# A nanobody interface on the acyl-CoA-binding protein of a Mycenaceae fungus

## The site and the starting interface

A tyrosine marks the centre of this site, an aromatic ring with lysines and further tyrosines for neighbours, so that greasy and positively charged surfaces lie side by side. The target is the acyl-CoA-binding protein from Mycenaceae, a member of a family that binds and carries fatty acyl-CoA esters in cells. The binder is a nanobody, a single antibody domain that meets its target mainly through three loops, CDR1, CDR2 and CDR3. Both the structures and the outcomes described here were computed by a structure prediction model, and no experiment has tested them.

Target sequence: MAKEKFEAATEIAKNLPRHASLKRSGDDALYLYGYYMQATAGDNNTPRPGASLKAKWDAWNSAKGTPKEKACTMYVERVVKILTAAGDPESKRYLAQIEAAK

Starting design: QVQLQESGGGLVQAGGSLRLSCAASGRTFSLYYMGWFRQAPGKEREFVATIDLRDGSTYYTDSVKGRFTISRDNAKNTVYLQMNSLKPDDTAVYYCAANRDPGFFPLLEPMMDYWGQGTQVTVSS

Structure prediction before any mutation:
């Protein structure tokens, strides 16, 4: 359940750069990156990098300790929140895809 | 580990054209997006254009649409930015950037994993 919805949400995320009406947020991007890495790779046990990579590292490190299944849920819920707020027909189609995933 | 090297910057009169190149070396097979950011004096670095290396889709900031074209040569691991109808407002250091990970809004600066050293573009009136 959580894994299948997570896979649907990550596939949808690949298409969101093309979605003209969706507001772009650095906080959302980093939140989703952090929980994506926690869900797929687990805890961040890498050394903190230099300036240009700190934001992604900090986002993943903030998810440390979250079980992989819960990290999937965190990711999916944020994607659902973003799409719900956008509310346009394309976003509603994506929401139905996530809800239908088994 | 990927290294990015820009070239093609310079001085040009308003209305003119320049073509920037970004050559990638190292583990380039892992890259998802490559593109361009720019930083004008006294301003924050901003997104300009990117290309999805998986399917060739392109994305542009509004102020450059219709004037700039991003393209790629996969055989040379090189991305180009053709800049036409240049304006003084386009004056900036242009940086090549790339990322490895699928992500939400890969067009944002914090999502980029690799950066070039920058190439100066100056557009005189």
């Amino acid at each position: 359940m959580a894994k299948e919805k997570f896979e649907a949400a990550t596939e949808i995320a690949k298409n969101l750069p093309r979605h003209a009406s969706l507001k772009r947020s650095g906080d959302d991007a980093l939140y989703l990156y952090g929980y994506y890495m926690q869900a797929t790779a687990g805890d961040n046990n890498t050394p903190r990098p230099g300036a240009s990579l700190k934001a992604k590292w900090d986002a993943w490190n903030s998810a440390k300790g979250t079980p992989k299944e819960k990290a999937c849920t965190m990711y999916v819920e944020r994607v659902v929140k973003i799409l719900t707020a956008a509310g346009d027909p394309e976003s509603k189609r994506y929401l139905a895809q996530i809800e239908a995933a088994k | 580990q990927v290294q990015l090297q820009e070239s093609g910057g310079g001085l040009v009169q308003a209305g003119g054209s320049l073509r920037l190149s970004c050559a990638a070396s190292g583990r380039t097979f892992s890259l998802y997006y490559m593109g361009w950011f720019r930083q004008a004096p006294g301003k924050e670095r901003e997104f300009v254009a990117t290309i999805d290396l998986r399917d060739g889709s392109t994305y542009y900031t509004d102020s450059v649409k219709g004037r700039f074209t991003i393209s790629r040569d996969n055989a040379k691991n090189t991305v180009y930015l053709q800049m036409n109808s240049l304006k003084p407002d386009d004056t900036a250091v242009y940086y090549c950037a790339a990322n490895r990970d699928p992500g939400f809004f890969p067009l944002l600066e914090p999502m980029m994993d690799y950066w070039g050293q920058g190439t100066q573009v100056t557009v005189s009136s």

Residues are numbered sequentially along each chain, not by an antibody numbering scheme. The central tyrosine is the target's Tyr33. In the starting design, the binder's Asp101 and Met111, both in CDR3, lay against it, and Asp101 also formed a salt bridge with the target's Lys56, as did Asp113. Phe104 of CDR3 rested on the target's Ala13 and Leu32. In CDR2, Asp55, Ser57 and Tyr59 engaged the target's Arg18, while Arg54 sat close to Lys14, a residue of like charge.

## CDR3 between Arg24 and Tyr36

The first design carried p.Pro102Ile + p.Leu107Asp + p.Pro110Glu, all in CDR3. Pro102 had only grazed the target's Tyr36, Leu107 had lain on Pro17, and Pro110 had rested on Leu30. The substitutions were predicted to improve binding, and all three were carried into the working design. Ile102 now made firm contact with Tyr36, Asp107 formed a salt bridge with the target's Arg24, and Glu110 touched Gly26 and Lys56 only marginally. Phe105, itself unchanged, gained contact with Leu32. Placing a negative charge near Arg24 probably helped, although the three effects could not be separated.

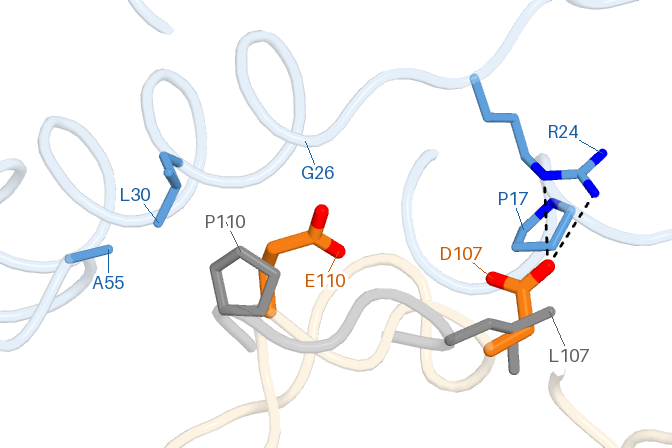
Close-up of p.Leu107Asp and p.Pro110Glu, with the old side chains in gray, the new ones in orange and the target's Pro17, Arg24, Gly26, Leu30 and Ala55 in blue. In every panel, a dashed line is a polar contact in that particular model; only those that persist from model to model count as bonds in the text.

## CDR1 and CDR3 around Lys14, Asn15 and Tyr33

The next design combined p.Tyr33Arg in CDR1 with p.Asp101Glu in CDR3. The binder's Tyr33 had brushed the target's Lys14, whereas Asp101 had been well engaged, with a hydrogen bond to the target's Tyr33 and a salt bridge to Lys56. Again the modelled interface improved, and both substitutions were kept. Arg33 hydrogen-bonded to the backbone of Lys14 and to Asn15, and Tyr59 also picked up contacts with Asn15. Glu101 held no steady contact, so the gain seems more likely to have come from the new polar contacts of Arg33, though the pair was never split.

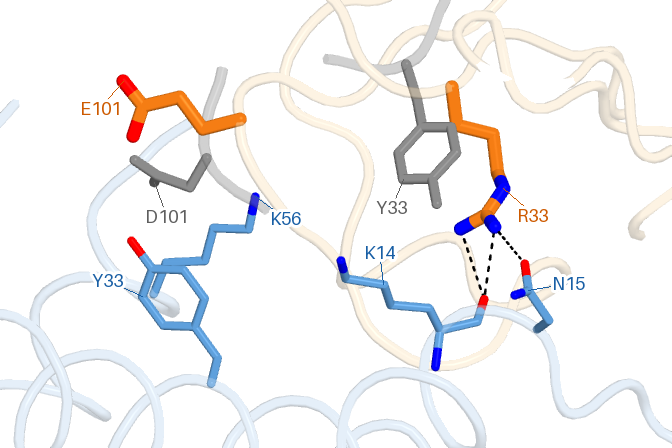
Close-up of p.Tyr33Arg and p.Asp101Glu, with the target's Lys14, Asn15, Tyr33 and Lys56.

In p.Phe105Leu + p.Asp107Gly, two neighbouring parts of CDR3 changed. Phe105 had rested on a largely hydrophobic patch of the target that included Ala13, Leu16, Ala29 and Leu32, with a backbone-to-backbone hydrogen bond to Ala13. Asp107 had paired with Arg18 and Arg24. The prediction was essentially level with the working design, which was left as it was. Leu105 kept the backbone bond and most of the patch, and Gly107 lost its salt bridges, as a residue without a side chain must. Glu101 meanwhile regained Tyr33 and Lys56, which may have offset that loss.

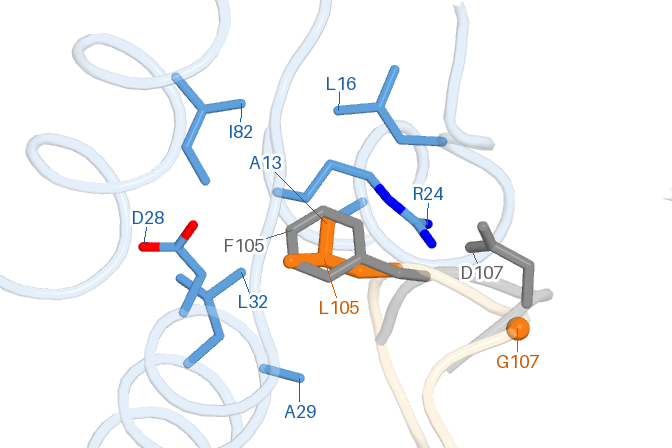
Close-up of p.Phe105Leu and p.Asp107Gly, with the target's Ala13, Leu16, Arg24, Asp28, Ala29, Leu32 and Ile82.

One substitution in each loop made up the following design, p.Arg33Tyr + p.Tyr59Lys + p.Ile102Leu. In the working design, Arg33 bonded to Lys14 and Asn15, Tyr59 bonded to Asn15 and lay on Pro17, and Ile102 rested on Lys14, Tyr33 and Tyr36. Predicted binding was impaired severely, and none of the changes was adopted. The model settled on no reliable arrangement, so there were no new contacts to read. Lys59 would have brought a positive charge towards a region that already holds Lys14, which is one possible reason among several.

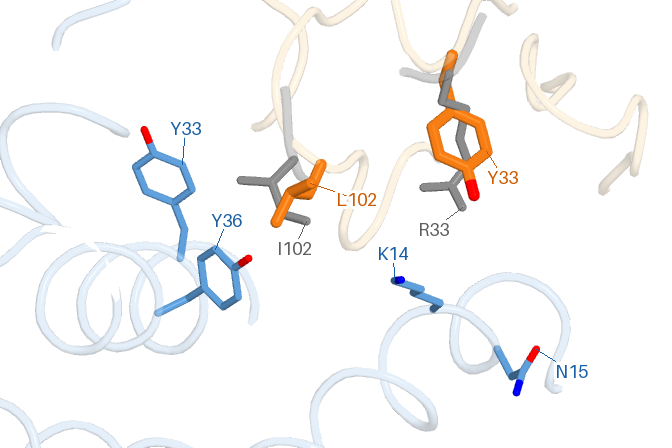
Close-up of p.Arg33Tyr and p.Ile102Leu, with the target's Lys14, Asn15, Tyr33 and Tyr36.

Position 33 changed again in p.Arg33Lys + p.Gly103Arg, this time with its positive charge retained. Arg33 still held Lys14 and Asn15, and Gly103 in CDR3 did no more than skim Lys14. The result was a large predicted loss of binding, again without a dependable pose, and the working design stood. Arg103 would have carried a positive charge close to Lys14, and repulsion between the two is a plausible cause.

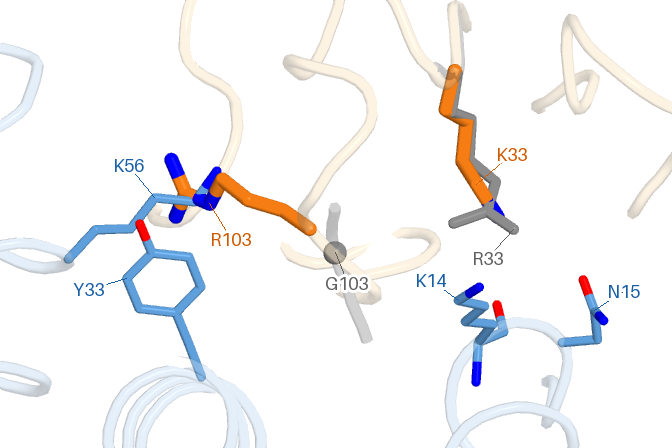
Close-up of p.Arg33Lys and p.Gly103Arg, the variant laid onto the earlier design's pose, with the target's Lys14, Asn15, Tyr33 and Lys56.

## CDR3 over Leu16, Pro17 and Ala29

A single substitution, p.Pro106Thr, tested the part of CDR3 in which Pro106 lay against the target's Asn15, Leu16 and Pro17. The modelled interface deteriorated, and Pro106 was retained. Thr106 made no steady contact. Tyr59 moved its attention from Asn15 to Arg18, and Ile102 lost Tyr33, while Phe105 gained Ile82. The more polar threonine probably suited this hydrophobic contact less well than proline did, at least in that context.

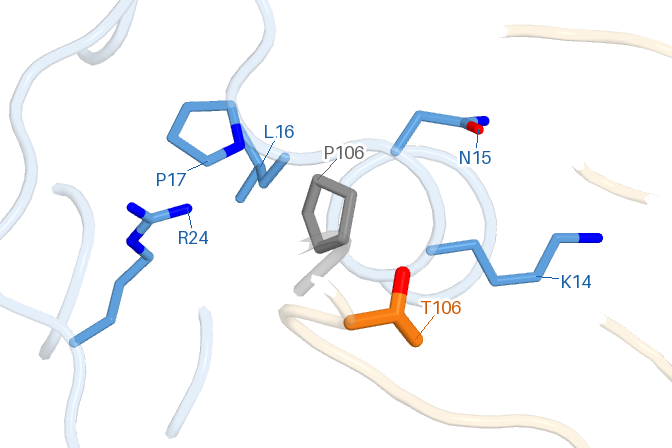
Close-up of p.Pro106Thr, with the target's Lys14, Asn15, Leu16, Pro17 and Arg24.

With p.Arg33Lys + p.Leu108Ile, the lysine returned to CDR1 beside a different partner. Arg33 made its usual hydrogen bonds to Lys14 and Asn15, and Leu108 in CDR3 had only loose contacts, among them Arg24 and Ala29. This design too was predicted to impair binding, though less drastically than the earlier lysine design, and it was set aside. Ile108 took firmer hold of Ala29, but Lys33 merely grazed Lys14 and its hydrogen bonds were gone. Arginine can form more hydrogen bonds than lysine, which may account for part of the loss.

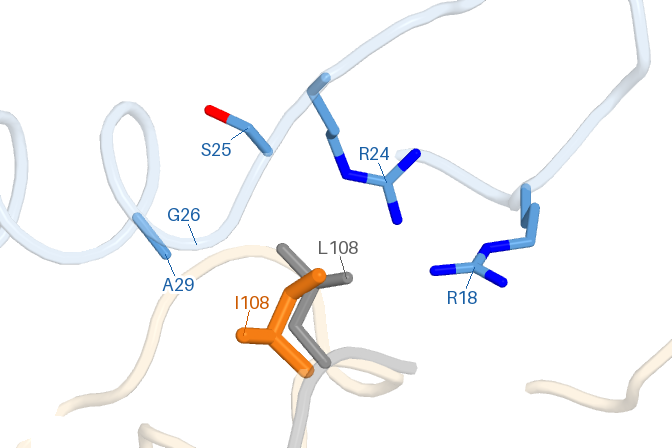
Close-up of p.Leu108Ile, with the target's Arg18, Arg24, Ser25, Gly26 and Ala29.

The next design joined p.Arg54Asp in CDR2 to p.Asn99Glu + p.Phe104Val in CDR3. Arg54 had no steady partner on the target, Asn99 hydrogen-bonded to Lys56, and Phe104 was surrounded by target residues that included Thr10, Ala13, Lys14, Leu32, Tyr33, Tyr36 and Tyr75. Predicted binding fell steeply, no trustworthy pose emerged, and the working design was unchanged. Valine is smaller than phenylalanine and has no ring, so it would probably have filled this pocket poorly. The other two substitutions cannot be cleared of blame.

Thr106 came back in p.Phe29Ser + p.Pro106Thr + p.Leu108Ala. Phe29, in CDR1, had no steady contact with the target, Pro106 lay on Asn15, Leu16 and Pro17, and Leu108 touched its surroundings only lightly. This time the design was predicted to improve binding, and all three substitutions entered the working design. Thr106 now rested on Asn15 and shared a backbone-to-backbone hydrogen bond with Leu16, Glu110 reached Leu30, and Met111 regained Tyr33. Because p.Pro106Thr alone had been unfavourable, the gain must have depended on its companions, but the contacts do not show which one mattered.

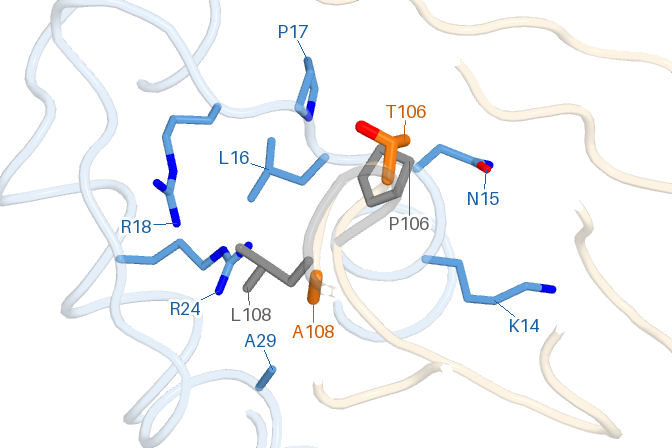
Close-up of p.Pro106Thr and p.Leu108Ala, with the target's Lys14, Asn15, Leu16, Pro17, Arg18, Arg24 and Ala29.

## CDR3 from Phe104 to Ala108

Three modest changes in size or charge followed, p.Asp52Glu + p.Thr106Ser + p.Asp107Asn. Asp52 in CDR2 had skimmed Asn15, Thr106 held Asn15 and Leu16, and Asp107 formed salt bridges with Arg18 and Arg24. The modelled interface deteriorated badly, and the substitutions were dropped. The binder's pose shifted: Ser106 lay loosely near Ser25 and Ala29, Asn107 had no steady contact, and Phe104 lost both Lys14 and Tyr33. Asparagine is uncharged and cannot form the salt bridges of aspartate, a likely contributor.

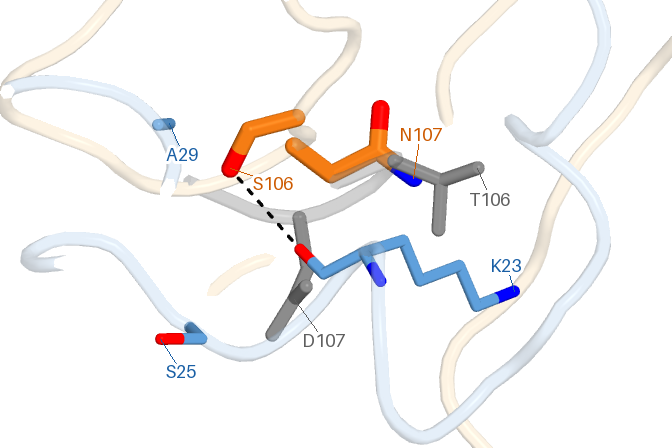
Close-up of p.Thr106Ser and p.Asp107Asn, the old binder laid onto the new pose, with the target's Lys23, Ser25 and Ala29.

A related design, p.Asp52Glu + p.Asp107Thr + p.Ala108Asp, altered the same CDR2 position and moved the negative charge of CDR3 by one residue. Asp107 had bridged to Arg18 and Arg24, while Asp52 and Ala108 had only slight contacts. Much weaker binding was predicted, and the working design remained in place. Thr107 kept a hydrogen bond to Arg24, Asp108 merely brushed Arg24 and its neighbours, and Glu110 lost Leu30. The relocated charge apparently did not replace the salt bridges of Asp107.

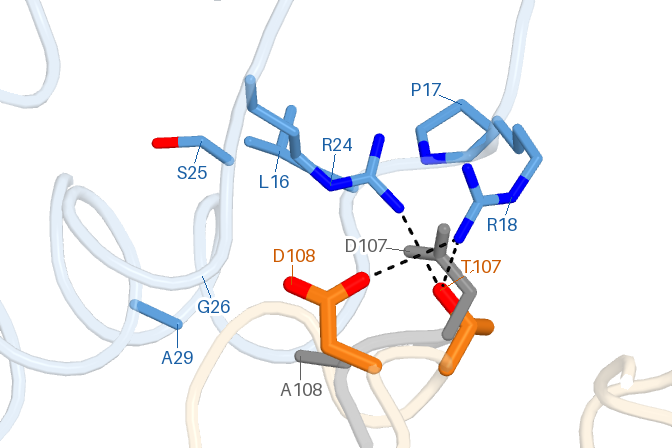
Close-up of p.Asp107Thr and p.Ala108Asp, with the target's Leu16, Pro17, Arg18, Arg24, Ser25, Gly26 and Ala29.

In p.Phe104Leu + p.Asp107Gln, phenylalanine gave way to a smaller hydrophobic residue and aspartate to a neutral one. Phe104 had touched Ala13, Lys14, Leu32, Tyr33, Tyr36 and Tyr75, and Asp107 had its two arginine partners. The pair was predicted to impair binding greatly and was not taken forward. Leu104 reached only Tyr36 and Tyr75, Gln107 lay on Arg18 without a salt bridge, and Phe105 lost its backbone bond to Ala13. Renewed contacts from Glu101 to Tyr33 and Lys56 did not compensate. Leucine's smaller, non-aromatic side chain may explain the contacts lost at position 104.

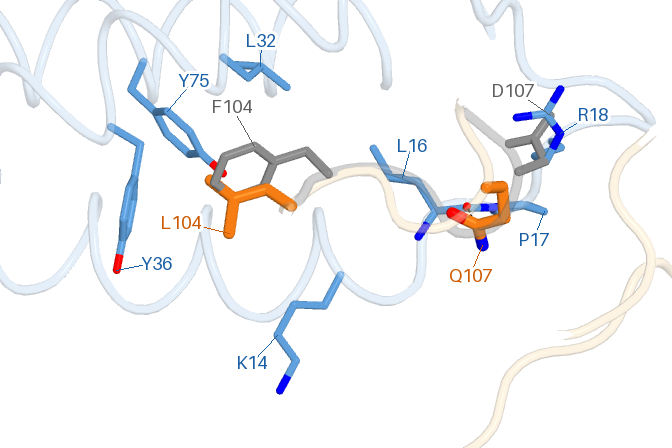
Close-up of p.Phe104Leu and p.Asp107Gln, with the target's Lys14, Leu16, Pro17, Arg18, Leu32, Tyr36 and Tyr75.

The design p.Tyr59Thr + p.Phe104Asp + p.Ala108Trp then changed CDR2 once and CDR3 twice. Tyr59 had hydrogen-bonded to Asn15, Phe104 had filled its mostly hydrophobic pocket, and Ala108 had brushed Arg24 and Ala29. A large predicted loss followed, with no arrangement the model could support, and the working design was kept. An aspartate among aromatic and aliphatic side chains was probably costly, though the bulky Trp108 may also have interfered.

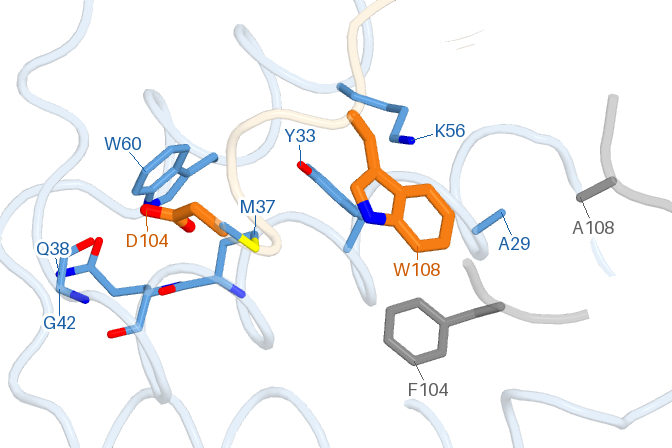
Close-up of p.Phe104Asp and p.Ala108Trp, the variant laid onto the earlier design's pose, with the target's Ala29, Tyr33, Met37, Gln38, Gly42, Lys56 and Trp60.

Three contact residues of CDR3 were replaced together in p.Ile102Thr + p.Phe104Ala + p.Glu110Ile. Ile102 had rested on Lys14, Tyr33 and Tyr36, Phe104 had occupied its pocket, and Glu110 had paired with Arg24 while lying on Leu30. Here the modelled interface lost a great deal, and all three original residues stayed. Thr102 and Ala104 retained only faint contacts, and Ile110 lay on Leu30 and Ala55 but could not pair with Arg24. The simplest inference is that too much hydrophobic surface had been removed at positions 102 and 104.

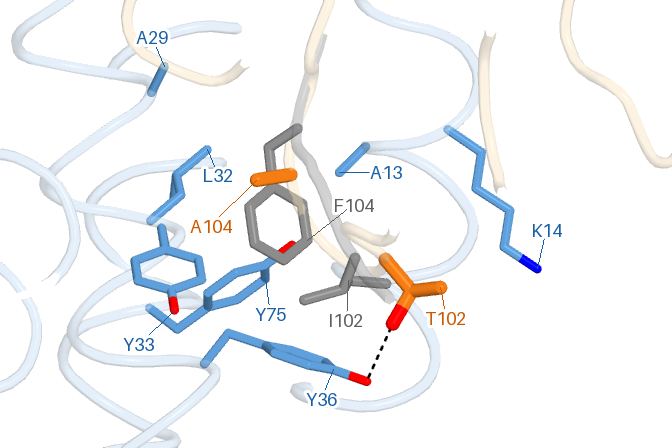
Close-up of p.Ile102Thr and p.Phe104Ala, with the target's Ala13, Lys14, Ala29, Leu32, Tyr33, Tyr36 and Tyr75.

Both neighbouring phenylalanines were exchanged for polar residues in p.Asp52Ser + p.Phe104Asp + p.Phe105Asn. Asp52 had only skimmed Asn15, whereas Phe104 filled its pocket and Phe105 lay on Leu16, Asp28, Ala29 and Leu32, with its backbone bonded to Ala13. Predicted binding collapsed, no credible pose was found, and nothing was carried forward. Polar side chains in place of two aromatic ones would be expected to suit this hydrophobic surface poorly.

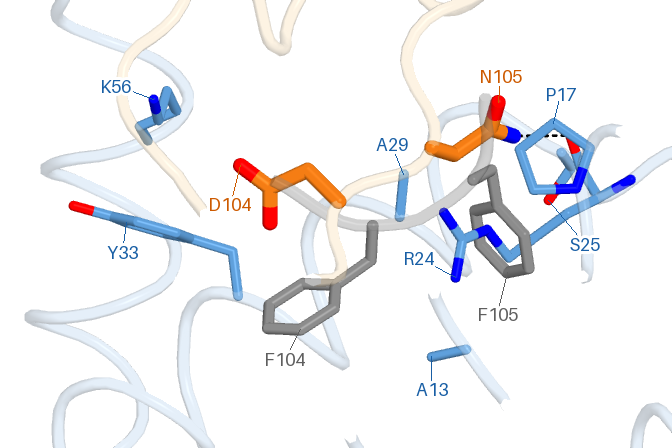
Close-up of p.Phe104Asp and p.Phe105Asn, with the target's Ala13, Pro17, Arg24, Ser25, Ala29, Tyr33 and Lys56.

The single substitution p.Phe105His retained an aromatic ring but made it more polar. Phe105 had the same hydrophobic contacts and backbone bond as before. Its replacement was predicted to impair binding strongly, and phenylalanine was kept. The pose shifted, His105 held only Ala29, and Phe104 lost Lys14, Tyr33 and Tyr36, even as Glu101 regained Tyr33 and Lys56. With no other edit present, the loss can be assigned to position 105, where the polarity of histidine is the likely problem.

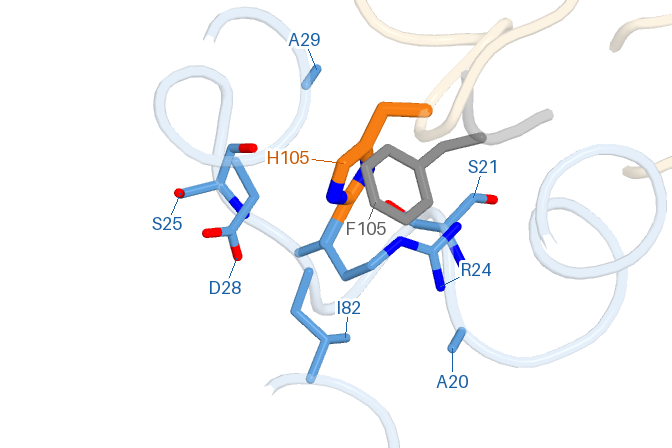
Close-up of p.Phe105His, with the target's Ala20, Ser21, Arg24, Ser25, Asp28, Ala29 and Ile82.

## CDR2, CDR3 and the surroundings of Lys56

In p.Leu53Trp + p.Met112Tyr, one residue of CDR2 and one near the end of CDR3 became aromatic. Neither Leu53 nor Met112 had held a steady contact with the target. Binding was predicted to improve, and both substitutions joined the working design. Trp53 and Tyr112 still had no steady contact of their own, and the only recorded gain was that the binder's Asp113 now lay against Lys56. The contacts therefore do not really explain the result.

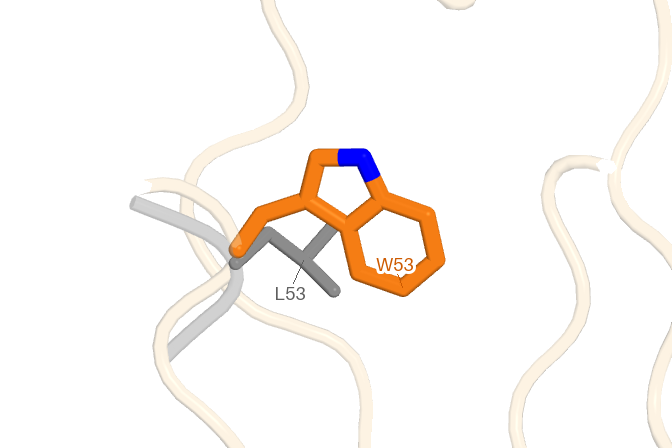
Close-up of p.Leu53Trp, with no target residue close enough to be drawn.

Phe104 acquired a hydroxyl group in p.Phe104Tyr + p.Asp107Ala, while Asp107 lost its charge. The phenylalanine had been in contact with Ala13, Lys14, Leu32 and the three tyrosines, and the aspartate with Arg18 and Arg24. The modelled interface deteriorated sharply, without a dependable pose, and the working design did not change. Loss of the salt bridges, the added polarity of tyrosine, or both may have been responsible.

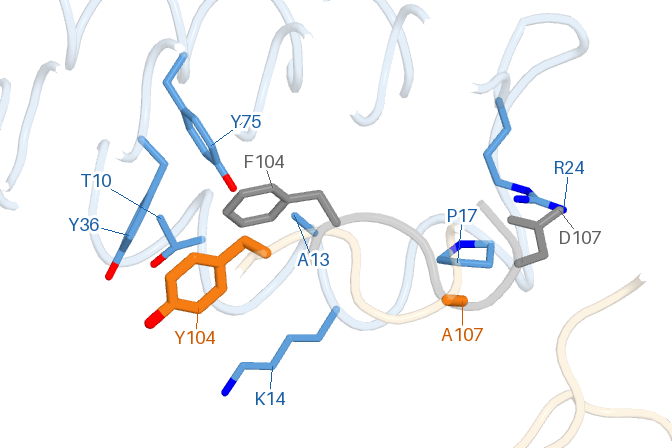
Close-up of p.Phe104Tyr and p.Asp107Ala, with the target's Thr10, Ala13, Lys14, Pro17, Arg24, Tyr36 and Tyr75.

In p.Asn99Leu, a polar residue at the start of CDR3 became hydrophobic. By this stage Asn99 had no steady contact with the target. The substitution was predicted to improve binding and was adopted. Leu99 itself only grazed Lys56, but Ile102 regained Tyr33, and the backbone of Met111 formed a hydrogen bond to Lys56. Since Asn99 had been making no steady contact, little was given up, and the benefit was probably indirect.

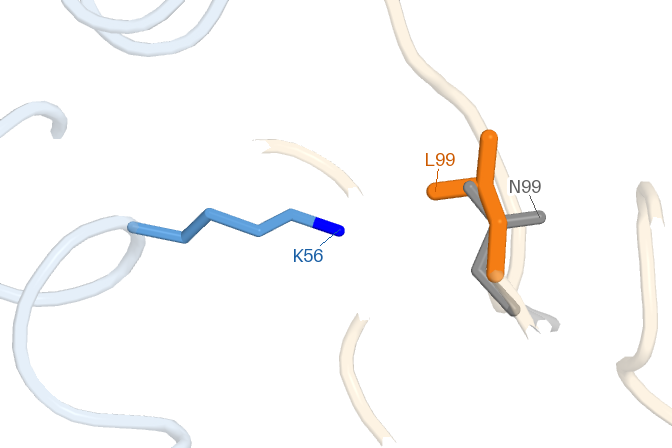
Close-up of p.Asn99Leu, with the target's Lys56.

## The complete interface

That last design was the best overall, and its predicted binding was far better than that of the starting design. It combined p.Phe29Ser + p.Tyr33Arg + p.Leu53Trp + p.Asn99Leu + p.Asp101Glu + p.Pro102Ile + p.Pro106Thr + p.Leu107Asp + p.Leu108Ala + p.Pro110Glu + p.Met112Tyr.

Final design: QVQLQESGGGLVQAGGSLRLSCAASGRTSSLYRMGWFRQAPGKEREFVATIDWRDGSTYYTDSVKGRFTISRDNAKNTVYLQMNSLKPDDTAVYYCAALREIGFFTDAEEMYDYWGQGTQVTVSS

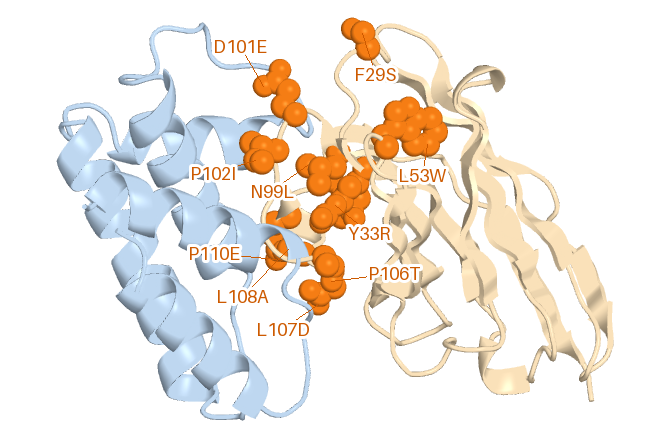
The whole final complex, with the target in pale blue, the binder in pale orange and the side chains that differ from the start as orange spheres.

## What this target wants from a binder

The predictions favored a hydrophobic centre framed by charged and polar contacts. Phe104 carried that centre, among the target's Ala13, Lys14, Leu32, Tyr33, Tyr36 and Tyr75. Valine, leucine, alanine, aspartate and tyrosine there all coincided with large losses, always alongside other edits, so phenylalanine is the advisable choice, though its own share was never isolated. Position 105 also favored a hydrophobic side chain: histidine alone was strongly unfavourable, whereas leucine, paired with p.Asp107Gly, was about level. At position 102, isoleucine was favored on Tyr33 and Tyr36, and designs with leucine or threonine fared much worse, again in combinations.

Around this centre, Arg33 was favored for its bonds to Lys14 and Asn15. Lysine and tyrosine did worse in its place, though never alone. An acidic residue at 107 suited Arg18 and Arg24, and most designs that neutralised it lost heavily, but the level result with glycine leaves its importance open. Position 106 depended on context, since threonine was unfavourable alone yet part of a favored trio. At 99, leucine was favored by itself.

The predictions advise against polar or shrunken side chains at the hydrophobic centre and, more tentatively, against added positive charge near Lys14. The gain with Trp53 and Tyr112 also shows that a predicted improvement need not come with a visible new contact from the substituted residue.